# Fitting an antibody to ArsR

The starting design is an antibody Fv that sits across a loop of Bacillus ArsR, with its light chain (LC) against the neighbouring helices and its heavy chain (HC) reaching toward the strands. All structures and binding changes here are a model's predictions, not experimental observations.

ArsR: MKLVEKNLQTVTEKSVDMLKALGHPIRLQIVRYLISCKISNVTQIQTQLDIPQSTVSVHLAKLKSTRVLKSERRGLEMYYQVADNTAVDIVTLLCN

Starting Fv: VH: EVQLVESGGGLVQPGGSLRLSCAASGFTIDDYQMHWVRQAPGQGLEWVAYINLIFDETSYADSVKGRFTISADTSKNTAYLQMNSLRAEDTAVYYCAREPIPSSSSGFPNGMDYWGQGTLVTVSS VL: DIQMTQSPSSLSASVGDRVTITCRASQSTINNLAWYQQKPGKAPKLLIYSDTNLQSGVPSRFSGSRSGTDFTLTISSLQPEDFATYYCQQDSVVPITTTFGQGTKVEIK

In silico complex, binder last:
Amino acid sequence: MKLVEKNLQTVTEKSVDMLKALGHPIRLQIVRYLISCKISNVTQIQTQLDIPQSTVSVHLAKLKSTRVLKSERRGLEMYYQVADNTAVDIVTLLCN
Amino acid sequence: EVQLVESGGGLVQPGGSLRLSCAASGFTIDDYQMHWVRQAPGQGLEWVAYINLIFDETSYADSVKGRFTISADTSKNTAYLQMNSLRAEDTAVYYCAREPIPSSSSGFPNGMDYWGQGTLVTVSS
Amino acid sequence: DIQMTQSPSSLSASVGDRVTITCRASQSTINNLAWYQQKPGKAPKLLIYSDTNLQSGVPSRFSGSRSGTDFTLTISSLQPEDFATYYCQQDSVVPITTTFGQGTKVEIK
Repeated sequence: MKLVEKNLQTVTEKSVDMLKALGHPIRLQIVRYLISCKISNVTQIQTQLDIPQSTVSVHLAKLKSTRVLKSERRGLEMYYQVADNTAVDIVTLLCN
Repeated sequence: EVQLVESGGGLVQPGGSLRLSCAASGFTIDDYQMHWVRQAPGQGLEWVAYINLIFDETSYADSVKGRFTISADTSKNTAYLQMNSLRAEDTAVYYCAREPIPSSSSGFPNGMDYWGQGTLVTVSS
Repeated sequence: DIQMTQSPSSLSASVGDRVTITCRASQSTINNLAWYQQKPGKAPKLLIYSDTNLQSGVPSRFSGSRSGTDFTLTISSLQPEDFATYYCQQDSVVPITTTFGQGTKVEIK
């Protein structure tokens, strides 16, 4: 597939994985929330978005594994923020 | 009524230090981002620093990193800017301002909705 | 990293004129652009937040709009009290920063 590789070099596994990760209502809401508040922890994400704890952990793990989010431990809490400007652009375009 | 009152400005020599205070009334700073914004004479606004008091998160403009420290004392409802190793280019009026933090109760307003009157810092030999 | 370019840097206008000020961001934002008015010797006053929302107490002649990374403040019919300097402000989350435009001075013609 010479034409596809030559003309679609920007289509990567990372890009596809990002779109798949963003293609969920809860994950879109989490990313929108973090774009607005800049940084938050699991407890605040759970309470402000009214998402069950077991659900929020699974979605945060997915968003982190695809590098949409990054996390940092501060004491006993895990903190999350958006890690990729392409994710900001996609969510901004879709959810403005 | 929401008010922010800056104090602690003055004349200082290059290399010196000053500590600015921003006393808040009419609201508690616990639920806000508090900002410092400066304006050199005849110039535009330059953001300096913020603190998010829910998470103790701070951020600084590149021009002040390593020299300035933002902090707050919630028991006094006051934010602070510690300015060290001052330079002539730090001469400005320093404003404090608040910005709402998005939440289920506050909605999602942004922007610095209340500002203090400013305090002048002059760095001159 | 984030750059905000305001245009024009100054303009002269008459009472009653429609005034348009543009702010261009170097990166996309979401619901983060704010507009401020500042009169000489006074602190800035918030006019528009989250790109398009009018702050409480601000006259309806002020409006904000966006198209991609181009943001516009419009004063539909300029009043004597509107002669001031206007600033846009953008927040970023990657990295977390805040940036003001350089300002637009609106003067009486």

Numbering is sequential along each chain, and residues without HC or LC belong to ArsR. K38 is surrounded by HC Y50 and LC D91, V93 and I96, forming a salt bridge with LC D91. HC F55 lies against I39 and its neighbours, while LC I30 rests on helical I35, V91 and T92. Each mutant is built from, and compared with, the best design so far: the reference.

## Polar side chains at the rim

Q: HC Q33, in CDR-H1, only grazes K38. What does HC Q33E do?

A: Predicted binding is essentially unchanged, so the reference stays. The glutamate forms a salt bridge with K38, but the cost of shedding water may cancel its benefit.

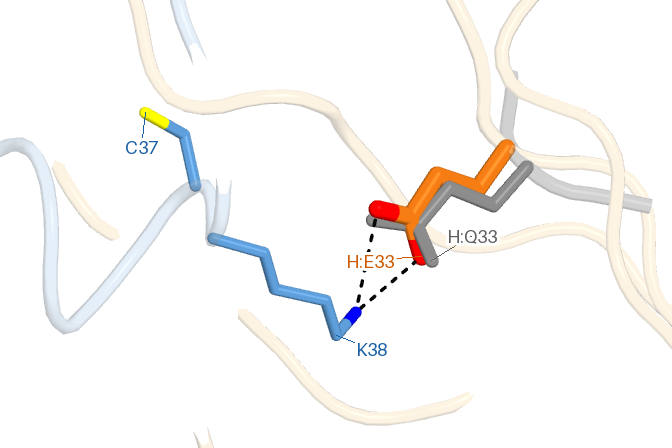
HC Q33E near C37 and K38, with the old side chain gray, the new one orange and target residues blue. Only one of the repeated predictions is pictured each time, with dashes for its possible hydrogen bonds; the description keeps to bonds found in a majority of the models.

Q: HC S104, in CDR-H3, brushes Q48. What about HC S104T?

A: Predicted affinity is about the same, and serine stays. Threonine hydrogen-bonds to the Q48 backbone, perhaps merely replacing a bond to water.

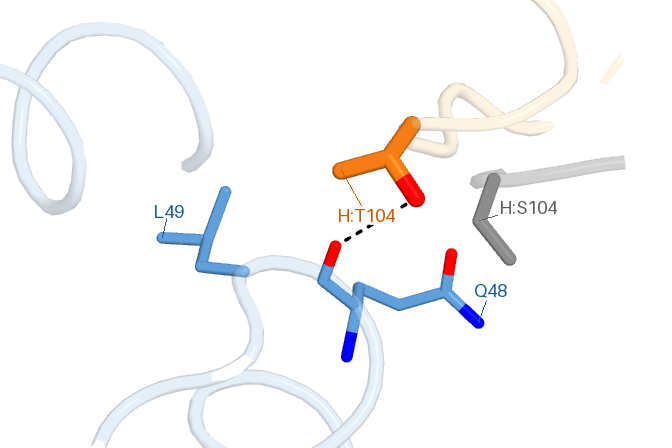
HC S104T beside Q48 and L49.

Q: LC N31, in CDR-L1, makes marginal contact with N96. How does LC N31R fare?

A: The calculation has no real preference, and the reference stands. Arginine hydrogen-bonds to N85, packs against V88 and pairs with D89. Other contacts form too, but LC V93 leaves K38, and the exchange may simply balance.

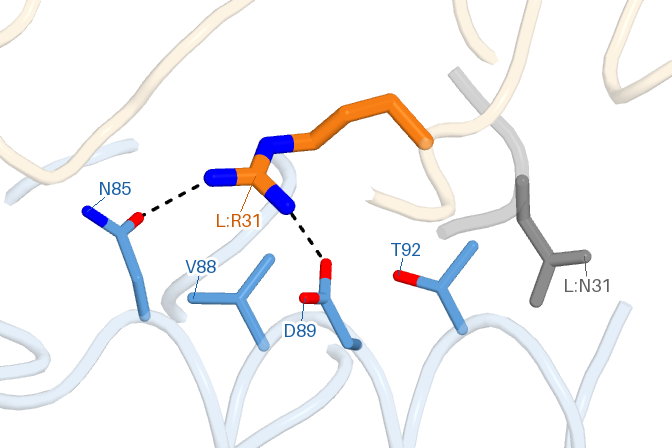
LC N31R with N85, V88, D89 and T92, the old binder overlaid on the new pose.

## CDR-H2 and the helix-facing light-chain loops

Q: HC F55, in CDR-H2, contacts I39, S40, N41, Q44 and Y79. What happens with HC F55Y?

A: The mutant is disfavored by the calculation and dropped. The model cannot place it with confidence. Possibly the added hydroxyl finds neither room nor a partner.

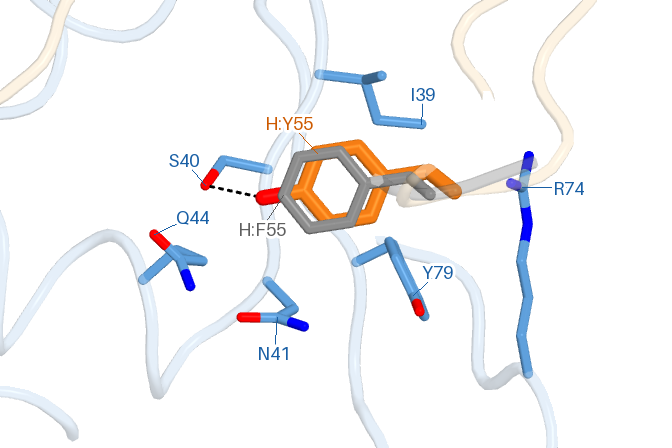
HC F55Y among I39, S40, N41, Q44, R74 and Y79.

Q: LC I30 touches I35, V91 and T92, and LC V93, in CDR-L3, touches I35 and K38. What follows from LC I30W with LC V93W?

A: Predicted binding is improved, and this mutant becomes the reference. LC W30 packs against I35 and T92, hydrogen-bonding to the latter. LC W93 lies against I35, K38 and V88, bonds to the I35 backbone and uses its own backbone to bond with N85.

The pose shifts: HC Y50 leaves K38, HC F55 leaves S40 and Q44, HC Q33 and HC N52 meet I39, and the HC L53 backbone reaches R74. Larger rings plausibly cover the helices better, but this mutant cannot separate the two substitutions.

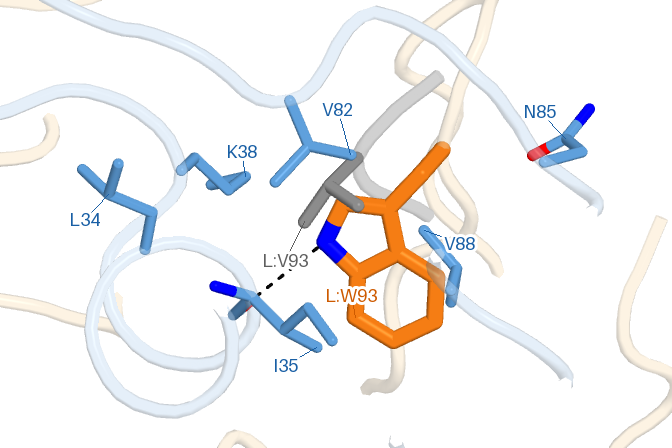
LC V93W among L34, I35, K38, V82, N85 and V88.

Q: HC N52, in CDR-H2, now rests against I39. What does HC N52H bring?

A: A large predicted loss, so asparagine stays. Histidine still touches I39, but LC T29 loses its backbone hydrogen bond to N96 and LC N32 leaves S36. The bulkier ring may tilt the whole Fv.

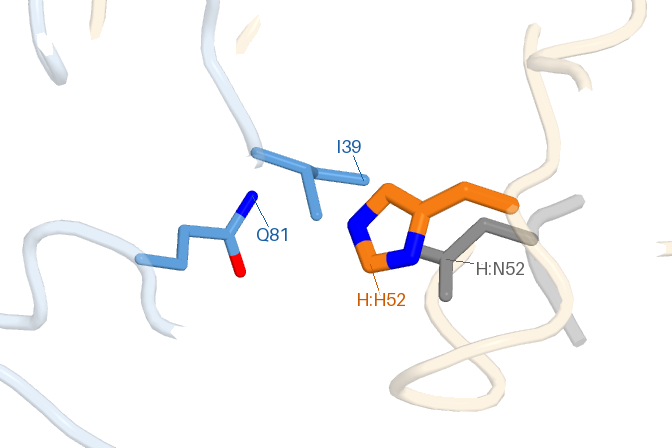
HC N52H beside I39 and Q81.

Q: HC F55 now lies against I39 and strand residues K70 to E72 and Y79 to Q81, while LC I96, in CDR-L3, touches K38. How do HC F55M and LC I96K fare together?

A: By the model, this mutant is far less likely to bind, and it is discarded. No reliable pose emerges. Methionine lacks a flat face for the strands, and the new lysine could repel K38; either or both may be responsible.

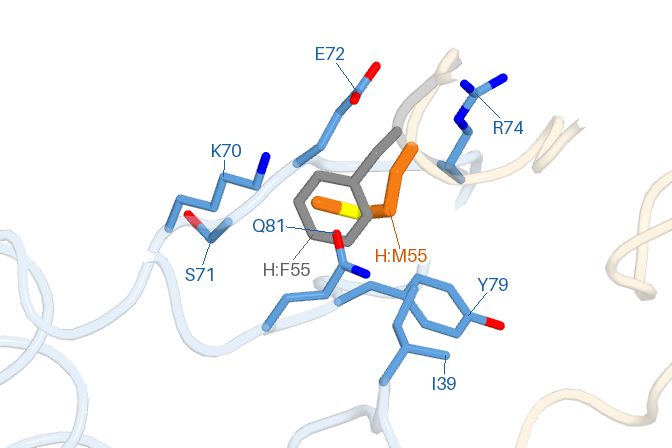
HC F55M with I39, K70, S71, E72, R74, Y79 and Q81.

Q: HC L53, in CDR-H2, bonds to R74 through its backbone, and LC W30 covers I35 and T92. What about HC L53T plus LC W30S?

A: Predicted affinity is much lower, and neither is kept. The pose is uncertain. Threonine might alter the loop's shape, and serine removes a broad nonpolar surface, but their effects are entangled here.

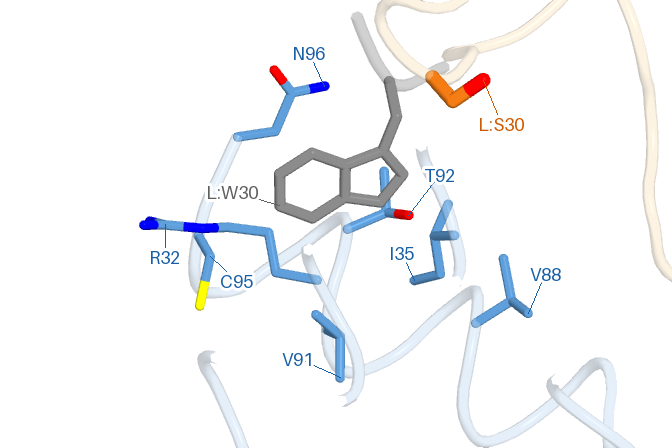
LC W30S overlaid on the reference pose, with R32, I35, V88, V91, T92, C95 and N96.

Q: LC W93 contacts I35, K38, N85 and V88. What does LC W93Y do?

A: It is strongly disfavored by the calculation and rejected. With no dependable pose, contacts cannot explain why. Tyrosine's hydroxyl may be poorly suited to the nonpolar surroundings of I35 and V88.

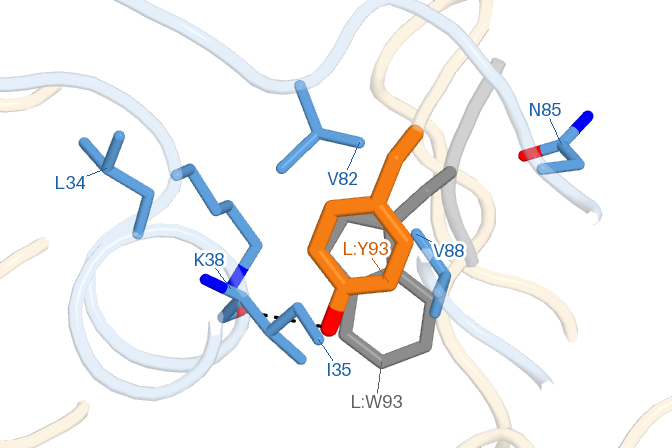
LC W93Y among L34, I35, K38, V82, N85 and V88.

## CDR-H3 and the light chain alongside

Q: HC I101, in CDR-H3, sits against I39 and Y79. What comes of HC I101L?

A: Predicted binding is reduced, so isoleucine remains. Leucine only skims I39 and loses Y79. HC D30 and HC D31 engage R74, but contacts with S36, C37 and N96 disappear. Isoleucine's branching probably fits this spot better.

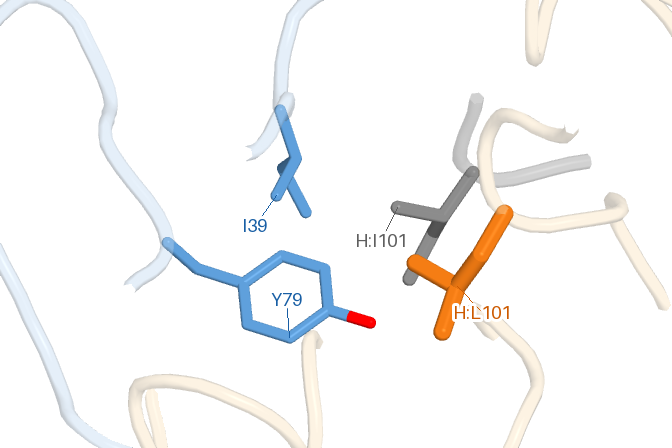
HC I101L beside I39 and Y79.

Q: LC W30 packs against I35 and hydrogen-bonds to T92. What does LC W30S do alone?

A: The predicted loss is large, and tryptophan stays. Again the model settles on no trustworthy pose. Serine is probably too small and polar to cover these helices. This substitution suffices for a large loss, leaving the effect of HC L53T unknown.

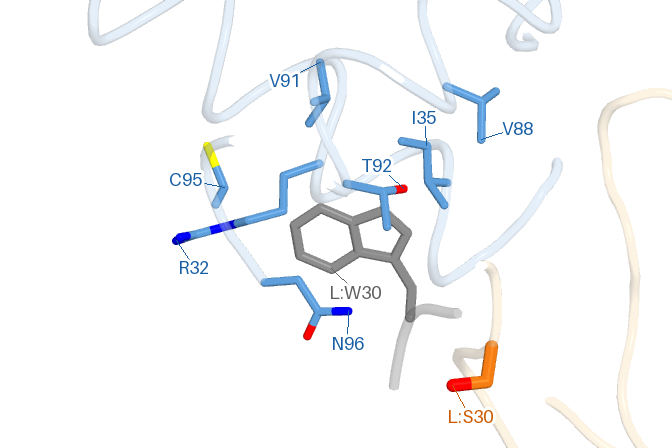
LC W30S alone, overlaid on the reference pose, with R32, I35, V88, V91, T92, C95 and N96.

Q: HC P102, in CDR-H3, touches C37. How does HC P102Q compare?

A: Predicted affinity is higher, making this the new reference. Glutamine packs against C37, S40 and Q44, and its backbone hydrogen-bonds with the backbones of I39 and N41. HC S103 reaches Y79, HC S104 bonds to E77 and HC Q33 meets K38. Proline has no backbone NH and restricts a loop's shape, so replacing it likely lets the two backbones pair.

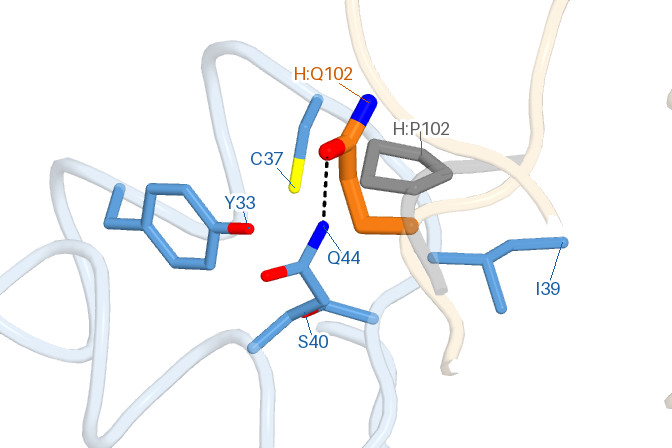
HC P102Q with Y33, C37, I39, S40 and Q44.

Q: HC N110, in CDR-H3, lies against C37, and LC T29, in CDR-L1, just reaches T92. What happens with HC N110D and LC T29S?

A: The pair is disfavored by the calculation and set aside. Aspartate keeps C37, and serine grazes N96. HC Q102 gains a backbone bond with S40 but leaves Q44, while HC S104 loses E77 and HC Q33 loses K38. An added charge may unsettle CDR-H3, though neither substitution is isolated.

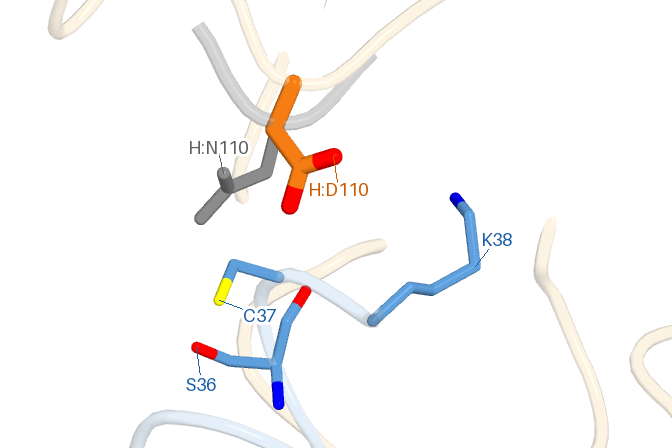
HC N110D near S36, C37 and K38.

Q: HC F108, in CDR-H3, rests on Q48. What is the effect of HC F108K?

A: The mutant is less likely to bind, by the model, so phenylalanine stays. Lysine finds no lasting contact, HC Q102 loses S40 and its backbone bond with N41, and HC Q33 leaves K38. The ring may help brace the loop.

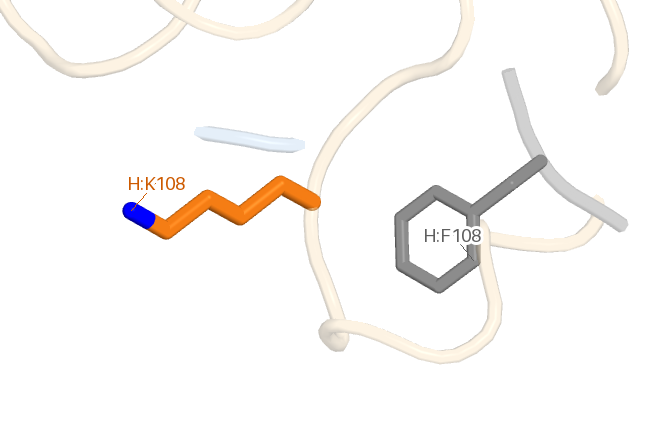
HC F108K, with the old binder overlaid on the new pose and no target residue close enough to draw.

Q: LC W93 packs against I35, K38 and V88 and hydrogen-bonds to I35 and N85. What does LC W93V, restoring the starting residue, do?

A: It gives a predicted gain and becomes the reference. Valine keeps the packing without the hydrogen bonds. LC W30 gains C95 and LC V94 gains V82, although HC Q33 leaves K38 and LC N32 leaves S36. A compact side chain may let its neighbours settle closer. This suggests that LC I30W drove the earlier paired gain, though HC P102Q has since changed the context.

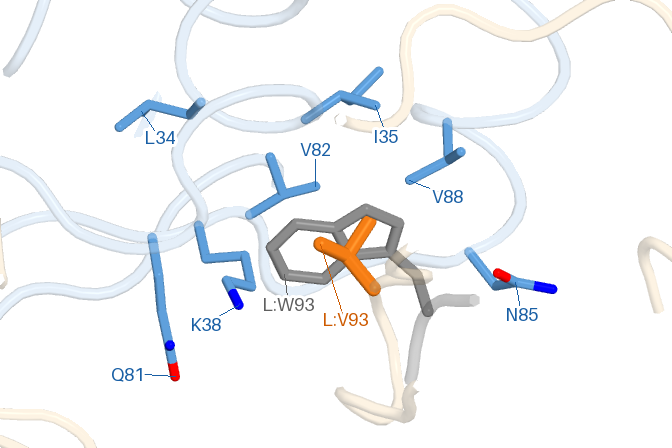
LC W93V among L34, I35, K38, Q81, V82, N85 and V88.

## What ArsR asks of a binder

The best design differs from the start by LC I30W and HC P102Q. Its predicted binding is greatly improved, and its modelled interface is confident.

Final Fv: VH: EVQLVESGGGLVQPGGSLRLSCAASGFTIDDYQMHWVRQAPGQGLEWVAYINLIFDETSYADSVKGRFTISADTSKNTAYLQMNSLRAEDTAVYYCAREPIQSSSSGFPNGMDYWGQGTLVTVSS VL: DIQMTQSPSSLSASVGDRVTITCRASQSTWNNLAWYQQKPGKAPKLLIYSDTNLQSGVPSRFSGSRSGTDFTLTISSLQPEDFATYYCQQDSVVPITTTFGQGTKVEIK

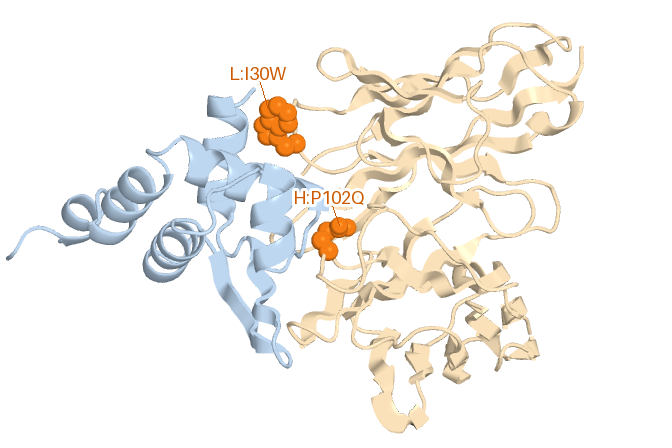
The final complex, with ArsR pale blue, the binder pale orange and side chains that differ from the start as orange spheres.

Against the helices, the predictions favor a large nonpolar side chain at LC 30, where tryptophan finally rests on R32 and C95, and compact valine at LC 93. Along the target's loop, they favor a residue at HC 102 able to pair backbones with I39 and N41, as glutamine does. They also favor keeping HC F55 on the strands, HC I101 against I39 and Y79, HC N52 beside I39 and HC F108 on Q48.

In the final model, acidic side chains meet the target's positive charges: LC D91 and HC E99 at K38, HC D56 at R74 and HC E57 at K70. Extra polar contacts from HC 33, HC 104 or LC 31 bring no predicted gain in the starting design. The calculations argue against tyrosine at HC 55 or LC 93, serine at LC 30, histidine at HC 52, leucine at HC 101 and lysine at HC 108.